Our target is a TusA-related sulfurtransferase from Pseudomonadales. The site we care about is a mostly helical surface with an adjoining loop, and our binder is a nanobody of 121 residues.

Here is the target: MSEPIIVDARRLLCPLPVIRLQQAVKKAPKGSLIRVLATDPGVQNDIPAWCRVHQLQVVRLEQIDREWVVEVQA

And here is the starting binder: EVQLVESGGGLVQPGGSLRLSCAASGRTSSIEAYGWFRQAPGKGRELVASIIVSGGFTYYPDSVEGRFTISRDNAKRMVYLQMNSLRAEDTAVYYCAAVDEYASDDSDFYWGQGTQVTVSS

Folding the sequences together gives this model.
Amino acid sequence: MSEPIIVDARRLLCPLPVIRLQQAVKKAPKGSLIRVLATDPGVQNDIPAWCRVHQLQVVRLEQIDREWVVEVQA
Amino acid sequence: EVQLVESGGGLVQPGGSLRLSCAASGRTSSIEAYGWFRQAPGKGRELVASIIVSGGFTYYPDSVEGRFTISRDNAKRMVYLQMNSLRAEDTAVYYCAAVDEYASDDSDFYWGQGTQVTVSS
């Protein structure tokens, strides 16, 4: 099983997690799964909003032990 | 080697409006986002608006959503913050920030020196 592309954005202040996701999407093969790890709860809102503008699907959004996991289908 | 200079701060009554300006100079071609942050005395710095250069995506936290608007004039290399319906809790030093494509964290942002906004009756 292939692993998703990991974007570790823990301890990063907004808007850095979205910027890192954007950079990863730009480099990723179409159809790649990208997993963003974050601690700023703003990713709960700004990543899905960014994805809607760019016609990308958020396929996972959950909080685990005060950390956020957001997965995006490139 | 990016310089940011804020202006437009001042004293305003509650319910009033101000427009802040940020002049960017230097090698701005690698900047991926601009933001406005504020810091009230004794508090941490908080984001109040951001704009991603590619596509123009804007974001605001709930505390200012509907009252503040970030915009850019790329030809003039200006970033603006329109602040409406100002409240006493908006009193702070406001900083313009630029996020380089190579920035690792907020210590790598380019920061202006700040402009004071005071909202008082």
């Amino acid at each position: 099983m292939s692993e998703p592309i990991i974007v570790d954005a823990r301890r990063l202040l907004c808007p850095l997690p979205v910027i890192r996701l954007q950079q990863a999407v730009k480099k990723a093969p179409k159809g790649s799964l990208i997993r963003v790890l974050a601690t700023d709860p703003g990713v709960q809102n700004d990543i899905p909003a960014w994805c809607r503008v760019h016609q990308l699907q958020v396929v996972r959004l959950e909080q685990i032990d005060r950390e956020w996991v957001v997965e995006v289908q490139a | 080697e990016v310089q940011l200079v804020e202006s437009g701060g001042g004293l305003v009554q509650p319910g009033g409006s101000l427009r802040l300006s940020c002049a960017a100079s230097g090698r701005t071609s690698s900047i991926e986002a601009y933001g406005w942050f504020r810091q009230a005395p004794g508090k941490g710095r908080e984001l109040v608006a951001s704009i991603i250069v590619s596509g123009g995506f804007t974001y605001y936290p709930d505390s200012v959503e509907g009252r503040f608007t970030i915009s850019r004039d790329n030809a003039k290399r200006m970033v603006y913050l329109q602040m409406n319906s100002l409240r006493a809790e908006d009193t702070a030093v406001y900083y313009c920030a630029a996020v380089d494509e190579y920035a690792s964290d907020d210590s790598d942002f380019y920061w202006g020196q700040g402009t004071q906004v005071t909202v008082s009756s």

Numbering runs sequentially along each chain, without an antibody scheme. On the target, the loop spans L12 to P15, and the site's helical residues lie between L16 and K26 and between G42 and H54. Every structure and binding effect here is computed, not measured. We compare each mutant with the best design so far, which I call the reference.

## Mutant 1: I52V

We begin in CDR2, shortening I52, which rests against target V18. This renders the binder less sticky in the prediction. No reliable pose emerges, so I can only suggest that valine fills the space less well.

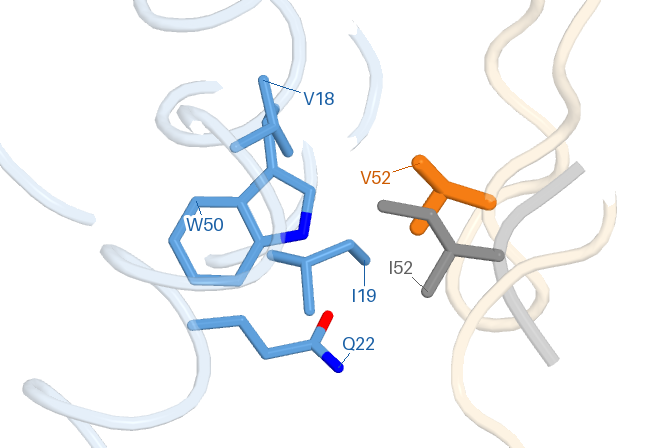
I52V, with the old side chain gray, the new one orange, and target V18, I19, Q22 and W50 blue. Only one of the repeated predictions is pictured each time, with dashes for its possible hydrogen bonds; a bond that most other predictions lack is treated as absent in the text.

## Mutant 2: Y59N, D106L

Y59 in CDR2 lies against target D46, and D106 in CDR3 against target L13. The computed verdict on replacing both is detrimental. The binder cannot be placed with confidence, and we cannot separate the two mutations.

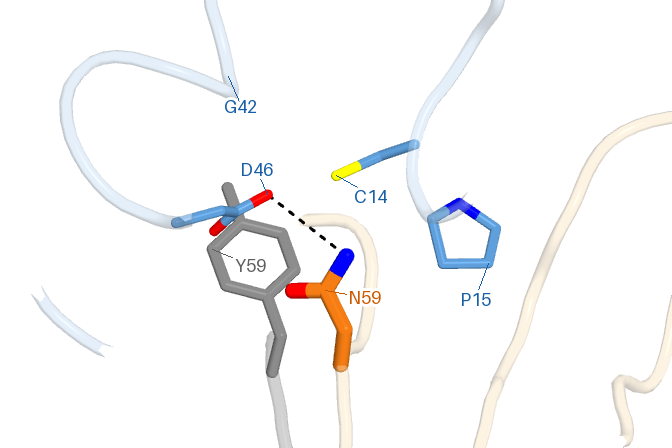
Y59N beside target C14, P15, G42 and D46.

## Mutant 3: S104L

S104 in CDR3 grazes target L12, L16 and R20. It seems that leucine here makes little difference to predicted binding. It still only brushes target L12 and L16. Binder E32 and V99 gain packing while E101 loses a backbone hydrogen bond to target Q23, perhaps an even trade. We keep the starting design.

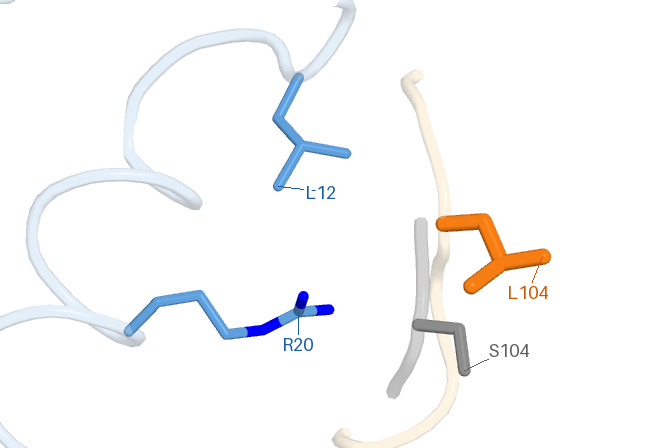
S104L near target L12 and R20.

## Mutant 4: I52F, S54I, Y59N

Now we change CDR2 in three places, where I52 meets target V18, S54 skims target Q22, and Y59 meets target D46. Together, the mutations render the modelled binder far stickier, and this becomes our reference.

The larger F52 covers target P15 as well as V18, while I54 grazes target V53. Binder N59 hydrogen-bonds to target D46 and the backbone of G42, and binder E32 gains a hydrogen bond to target Q22. Broader packing and new polar contacts may both contribute.

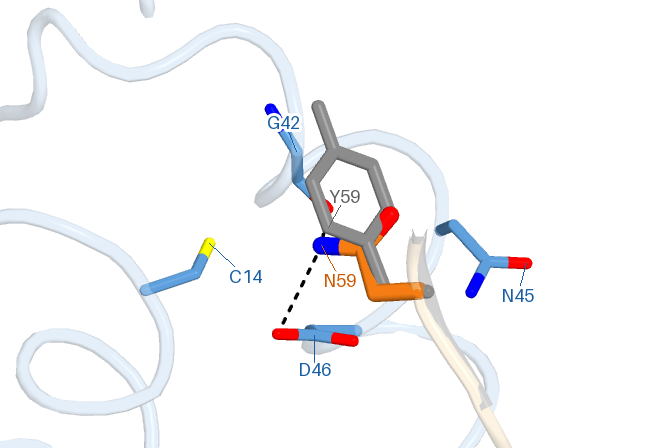
Y59N near target C14, G42, N45 and D46, with the old binder laid onto the new pose.

## Mutant 5: N59Y

What if we restore tyrosine in place of N59, the partner of target G42 and D46? The predicted verdict is strongly detrimental. The ring leans on target C14 and G42, but the hydrogen bonds disappear. This isolates asparagine's value in this background, probably because its short amide fits the polar groups nearby.

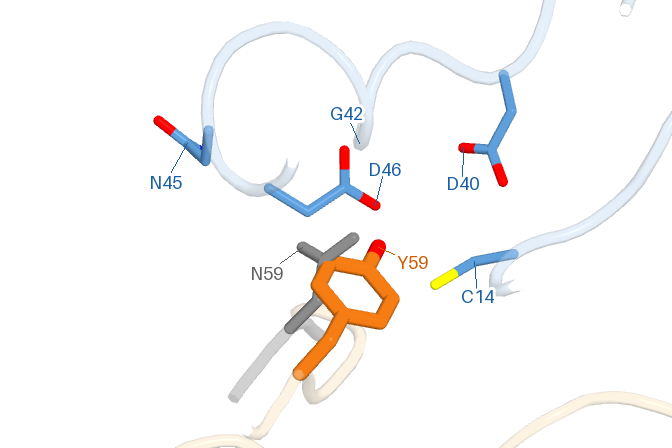
N59Y among target C14, G42, N45 and D46.

## Mutant 6: A33M, F57S

A33 in CDR1 sits against target P15, and F57 in CDR2 spreads over target D46, A49, W50 and V53. Placed in the reference, these mutations seem very unfavorable to predicted binding. We have no trustworthy pose, though methionine could crowd the loop and serine would give up a broad aromatic surface.

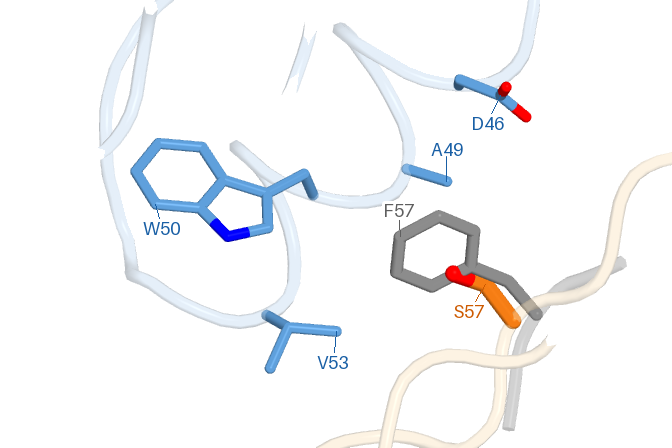
F57S facing target D46, A49, W50 and V53.

## Mutant 7: I31T, D105A

I31 in CDR1 has no lasting target contact, and D105 in CDR3 just reaches target L12 and L16. The pair is predicted to make the binder stickier, so we carry both forward.

Binder T31 still lacks a steady partner, and A105 only brushes target L16. The contacts don't explain this gain, although removing a charge near leucines might help.

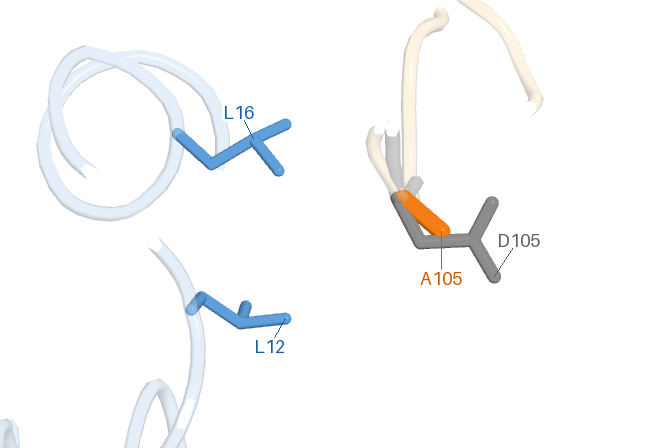
D105A beside target L12 and L16.

## Mutant 8: F52Y, I54L, N59G

Back in CDR2, F52 covers target P15, V18 and I19, I54 skims target V53 and H54, and N59 hydrogen-bonds to target G42, N45 and D46. The computed verdict is severely detrimental.

Binder Y52 retains target P15 and V18, and L54 settles against target H54, but G59 makes none of those hydrogen bonds. Losing the amide is a plausible cause, given mutant 5.

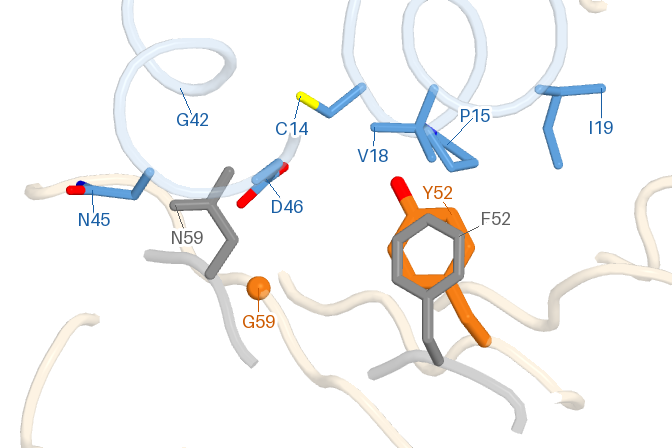
F52Y and N59G with target P15, V18, I19, G42, N45 and D46.

## Mutant 9: F57Y, S104G

We add a hydroxyl to binder F57, which covers target D46, A49, W50 and V53, and strip down binder S104, which grazes target L12, L16 and R20. This seems highly unfavorable to modelled binding.

The tyrosine hydrogen-bonds to target N45's backbone but leaves W50 and V53, and binder N59 loses its bond to target G42. Glycine keeps serine's light contacts, so I suspect the displaced ring.

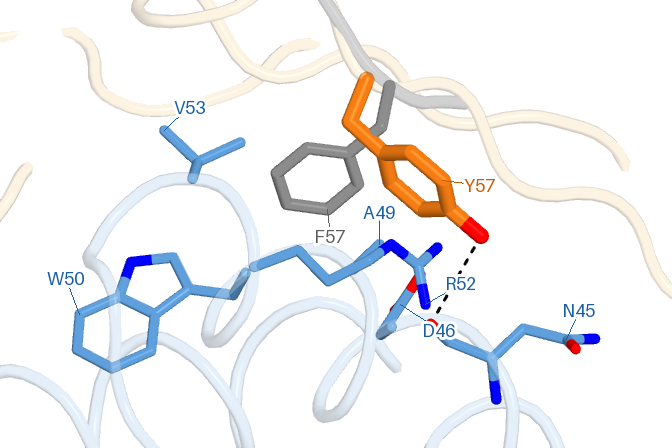
F57Y alongside target N45, D46, A49, W50 and V53.

## Mutant 10: S104L

We revisit binder S104, still lightly touching target L12, L16 and R20. Leucine renders this reference stickier in the prediction, and we keep it.

Binder L104 lies against target R20 and hydrogen-bonds to it through its own backbone. Arginine's hydrocarbon stem may suit leucine. Notice that the same mutation is neutral in mutant 3, so its benefit apparently depends on the intervening changes.

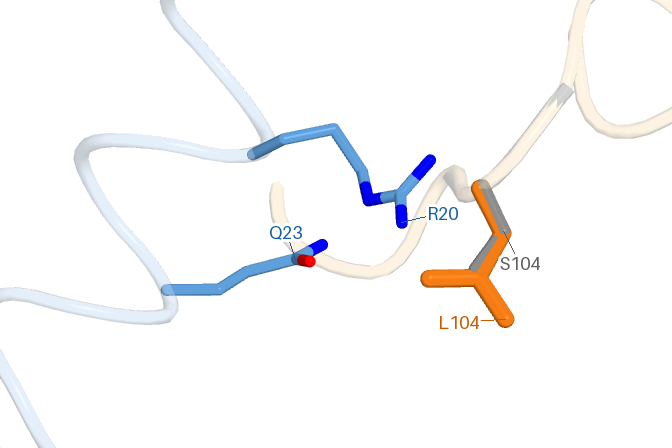
S104L beside target R20 and Q23.

## Mutant 11: G55Q, F57V, E101D

In CDR2, G55 skims target V53, part of the patch under binder F57. In CDR3, E101 forms a salt bridge with target K26 and a backbone hydrogen bond to target Q23. The predicted verdict is heavily detrimental.

Binder Q55 reaches target W50 and H54, but V57 holds only target A49 and V53, and D101 loses the salt bridge. Both shortened side chains probably lack the necessary reach.

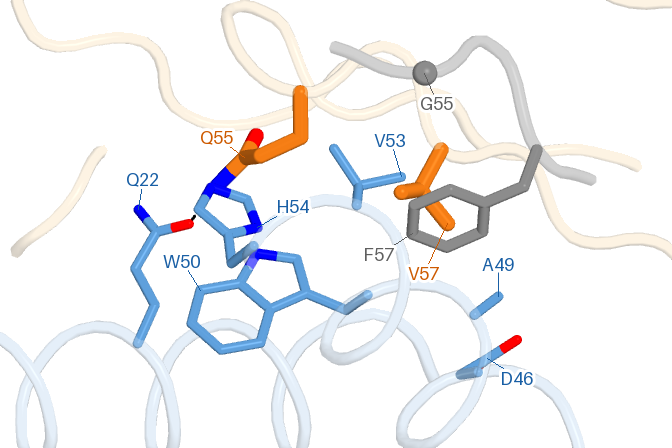
F57V and G55Q near target D46, A49, W50, V53 and H54.

## Mutant 12: E32A, N59Y, A105S

E32 in CDR1 touches target I19 and hydrogen-bonds to target Q22. Binder N59 bonds to target G42, N45 and D46, and binder A105 brushes target L16. Replacing all three seems very unfavorable to computed binding.

Some packing survives, but positions 32 and 59 lose their hydrogen bonds, which likely accounts for the drop.

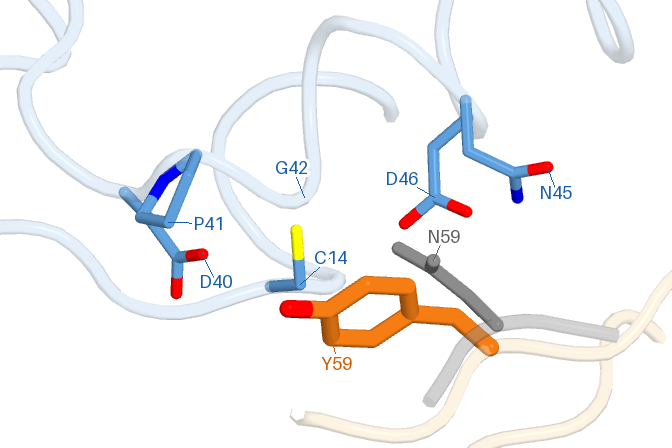
N59Y with target C14, G42, N45 and D46.

## Mutant 13: I54R, G55T, Y102F

Binder I54 and G55 graze the target around V53, while Y102 in CDR3 grazes target Q23. These mutations render the modelled binder much less sticky.

Binder R54 finds no steady partner, and F102 changes little. Binder T55 presses on target V53, while F57 loses target W50 and V53, suggesting that threonine crowds the ring out.

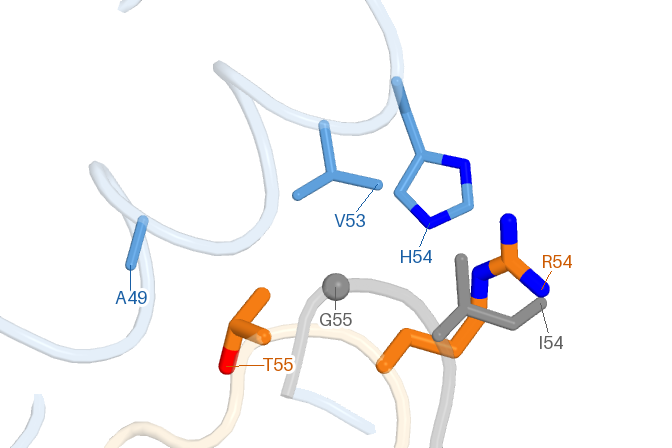
I54R and G55T near target A49, V53 and H54.

## Mutant 14: F52Y, F57Y

Here two binder rings gain hydroxyls: F52, over target P15, V18 and I19, and F57, over the patch around target W50. The computed verdict is strongly detrimental.

Binder Y52 gains a hydrogen bond to target D46 but leaves I19, Y57 leaves target W50 and V53, and binder N59 loses its bonds to target G42 and N45. The hydroxyls may draw the rings toward polar partners at the expense of existing contacts.

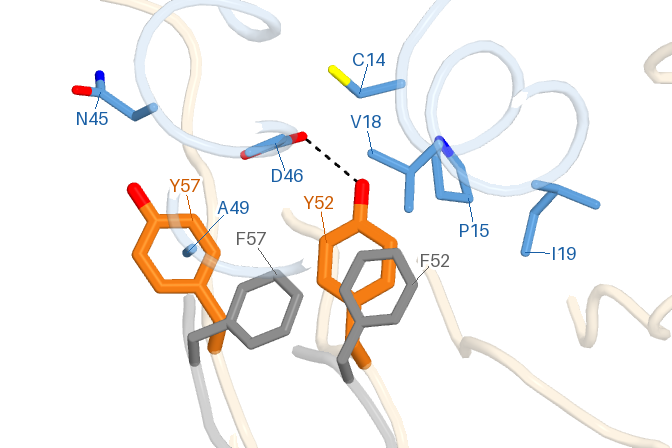
F52Y and F57Y with target P15, V18, I19, N45, D46 and A49.

## Mutant 15: V99I, D100Q, L104F

In CDR3, V99 rests on target P15 and I19, D100 brushes target I19, and L104 lies against target R20. In the reference, this trio seems highly unfavorable to predicted binding.

All three keep their partners, although binder A33 loses target P15. Extra bulk could be responsible, but the contacts say little about so large a drop.

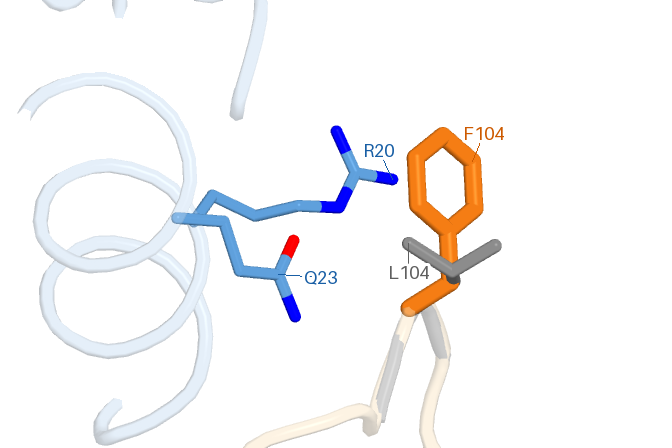
L104F beside target R20 and Q23.

## Mutant 16: G55V, L104F

We enlarge binder G55, next to target V53, and binder L104, against target R20. The prediction is a far less sticky binder. Without a dependable pose, crowding at position 55 is only a guess, though it fits the other mutants that replace this glycine.

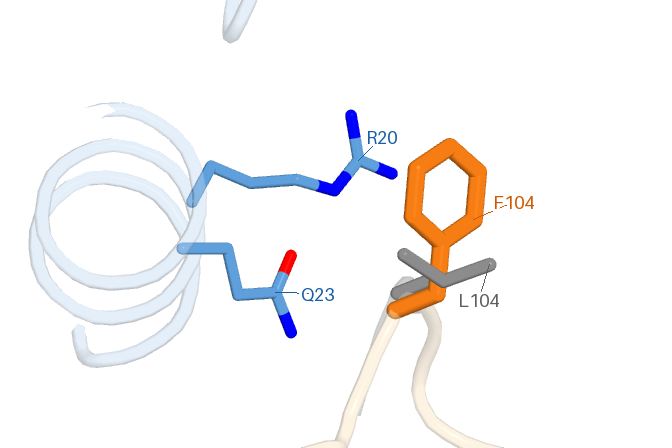
L104F with target R20 and Q23.

## Mutant 17: I54L, L104F

Binder I54 skims target V53 and H54, and binder L104 again starts against target R20. The predicted verdict is detrimental.

Binder L54 now rests on target V53 and F104 keeps target R20, but F57 loses target D46. Every mutant containing L104F fares worse, yet none tests it alone.

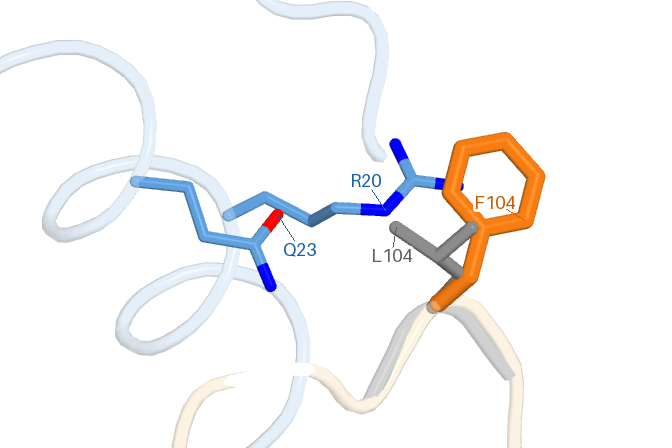
L104F near target R20 and Q23.

## What this target wants

Our best design is mutant 10, carrying I31T, I52F, S54I, Y59N, S104L and D105A. It is predicted to bind far better than the start, with a confidently modelled interface.

Here is its sequence: EVQLVESGGGLVQPGGSLRLSCAASGRTSSTEAYGWFRQAPGKGRELVASIFVIGGFTNYPDSVEGRFTISRDNAKRMVYLQMNSLRAEDTAVYYCAAVDEYALADSDFYWGQGTQVTVSS

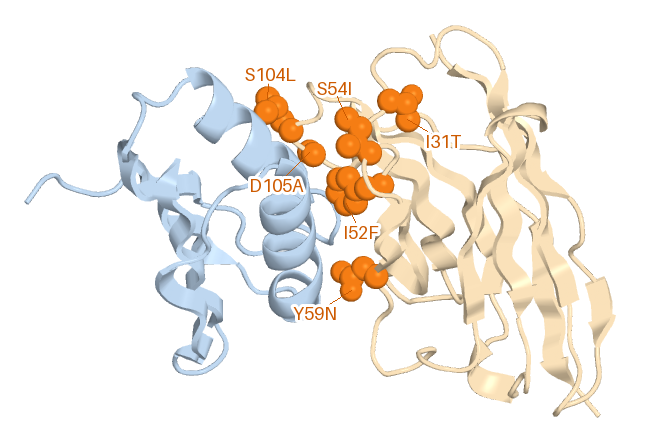
The whole final complex, with the target pale blue, the binder pale orange, and side chains that differ from the start as orange spheres.

So what do the predictions favor? In CDR2, they favor phenylalanine at 52 over target P15, V18 and I19, and another at 57 over target A49, W50 and V53. The clearest evidence is for asparagine at 59, hydrogen-bonding to target G42, N45 and D46.

Around that core, they favor leucine at 104 against target R20, given the other retained mutations. The preferred design also keeps glutamates at 32 and 101 for target Q22 and K26, while the binder's nonpolar A33, F37, L47, V99 and F109 cover the target from L13 to L16.

They argue against tyrosine at 59 and valine at 52. More tentatively, since these mutations come in groups, they discourage hydroxyls on the rings at 52 and 57, a small residue at 57, any tested replacement for glycine at 55, and phenylalanine at 104.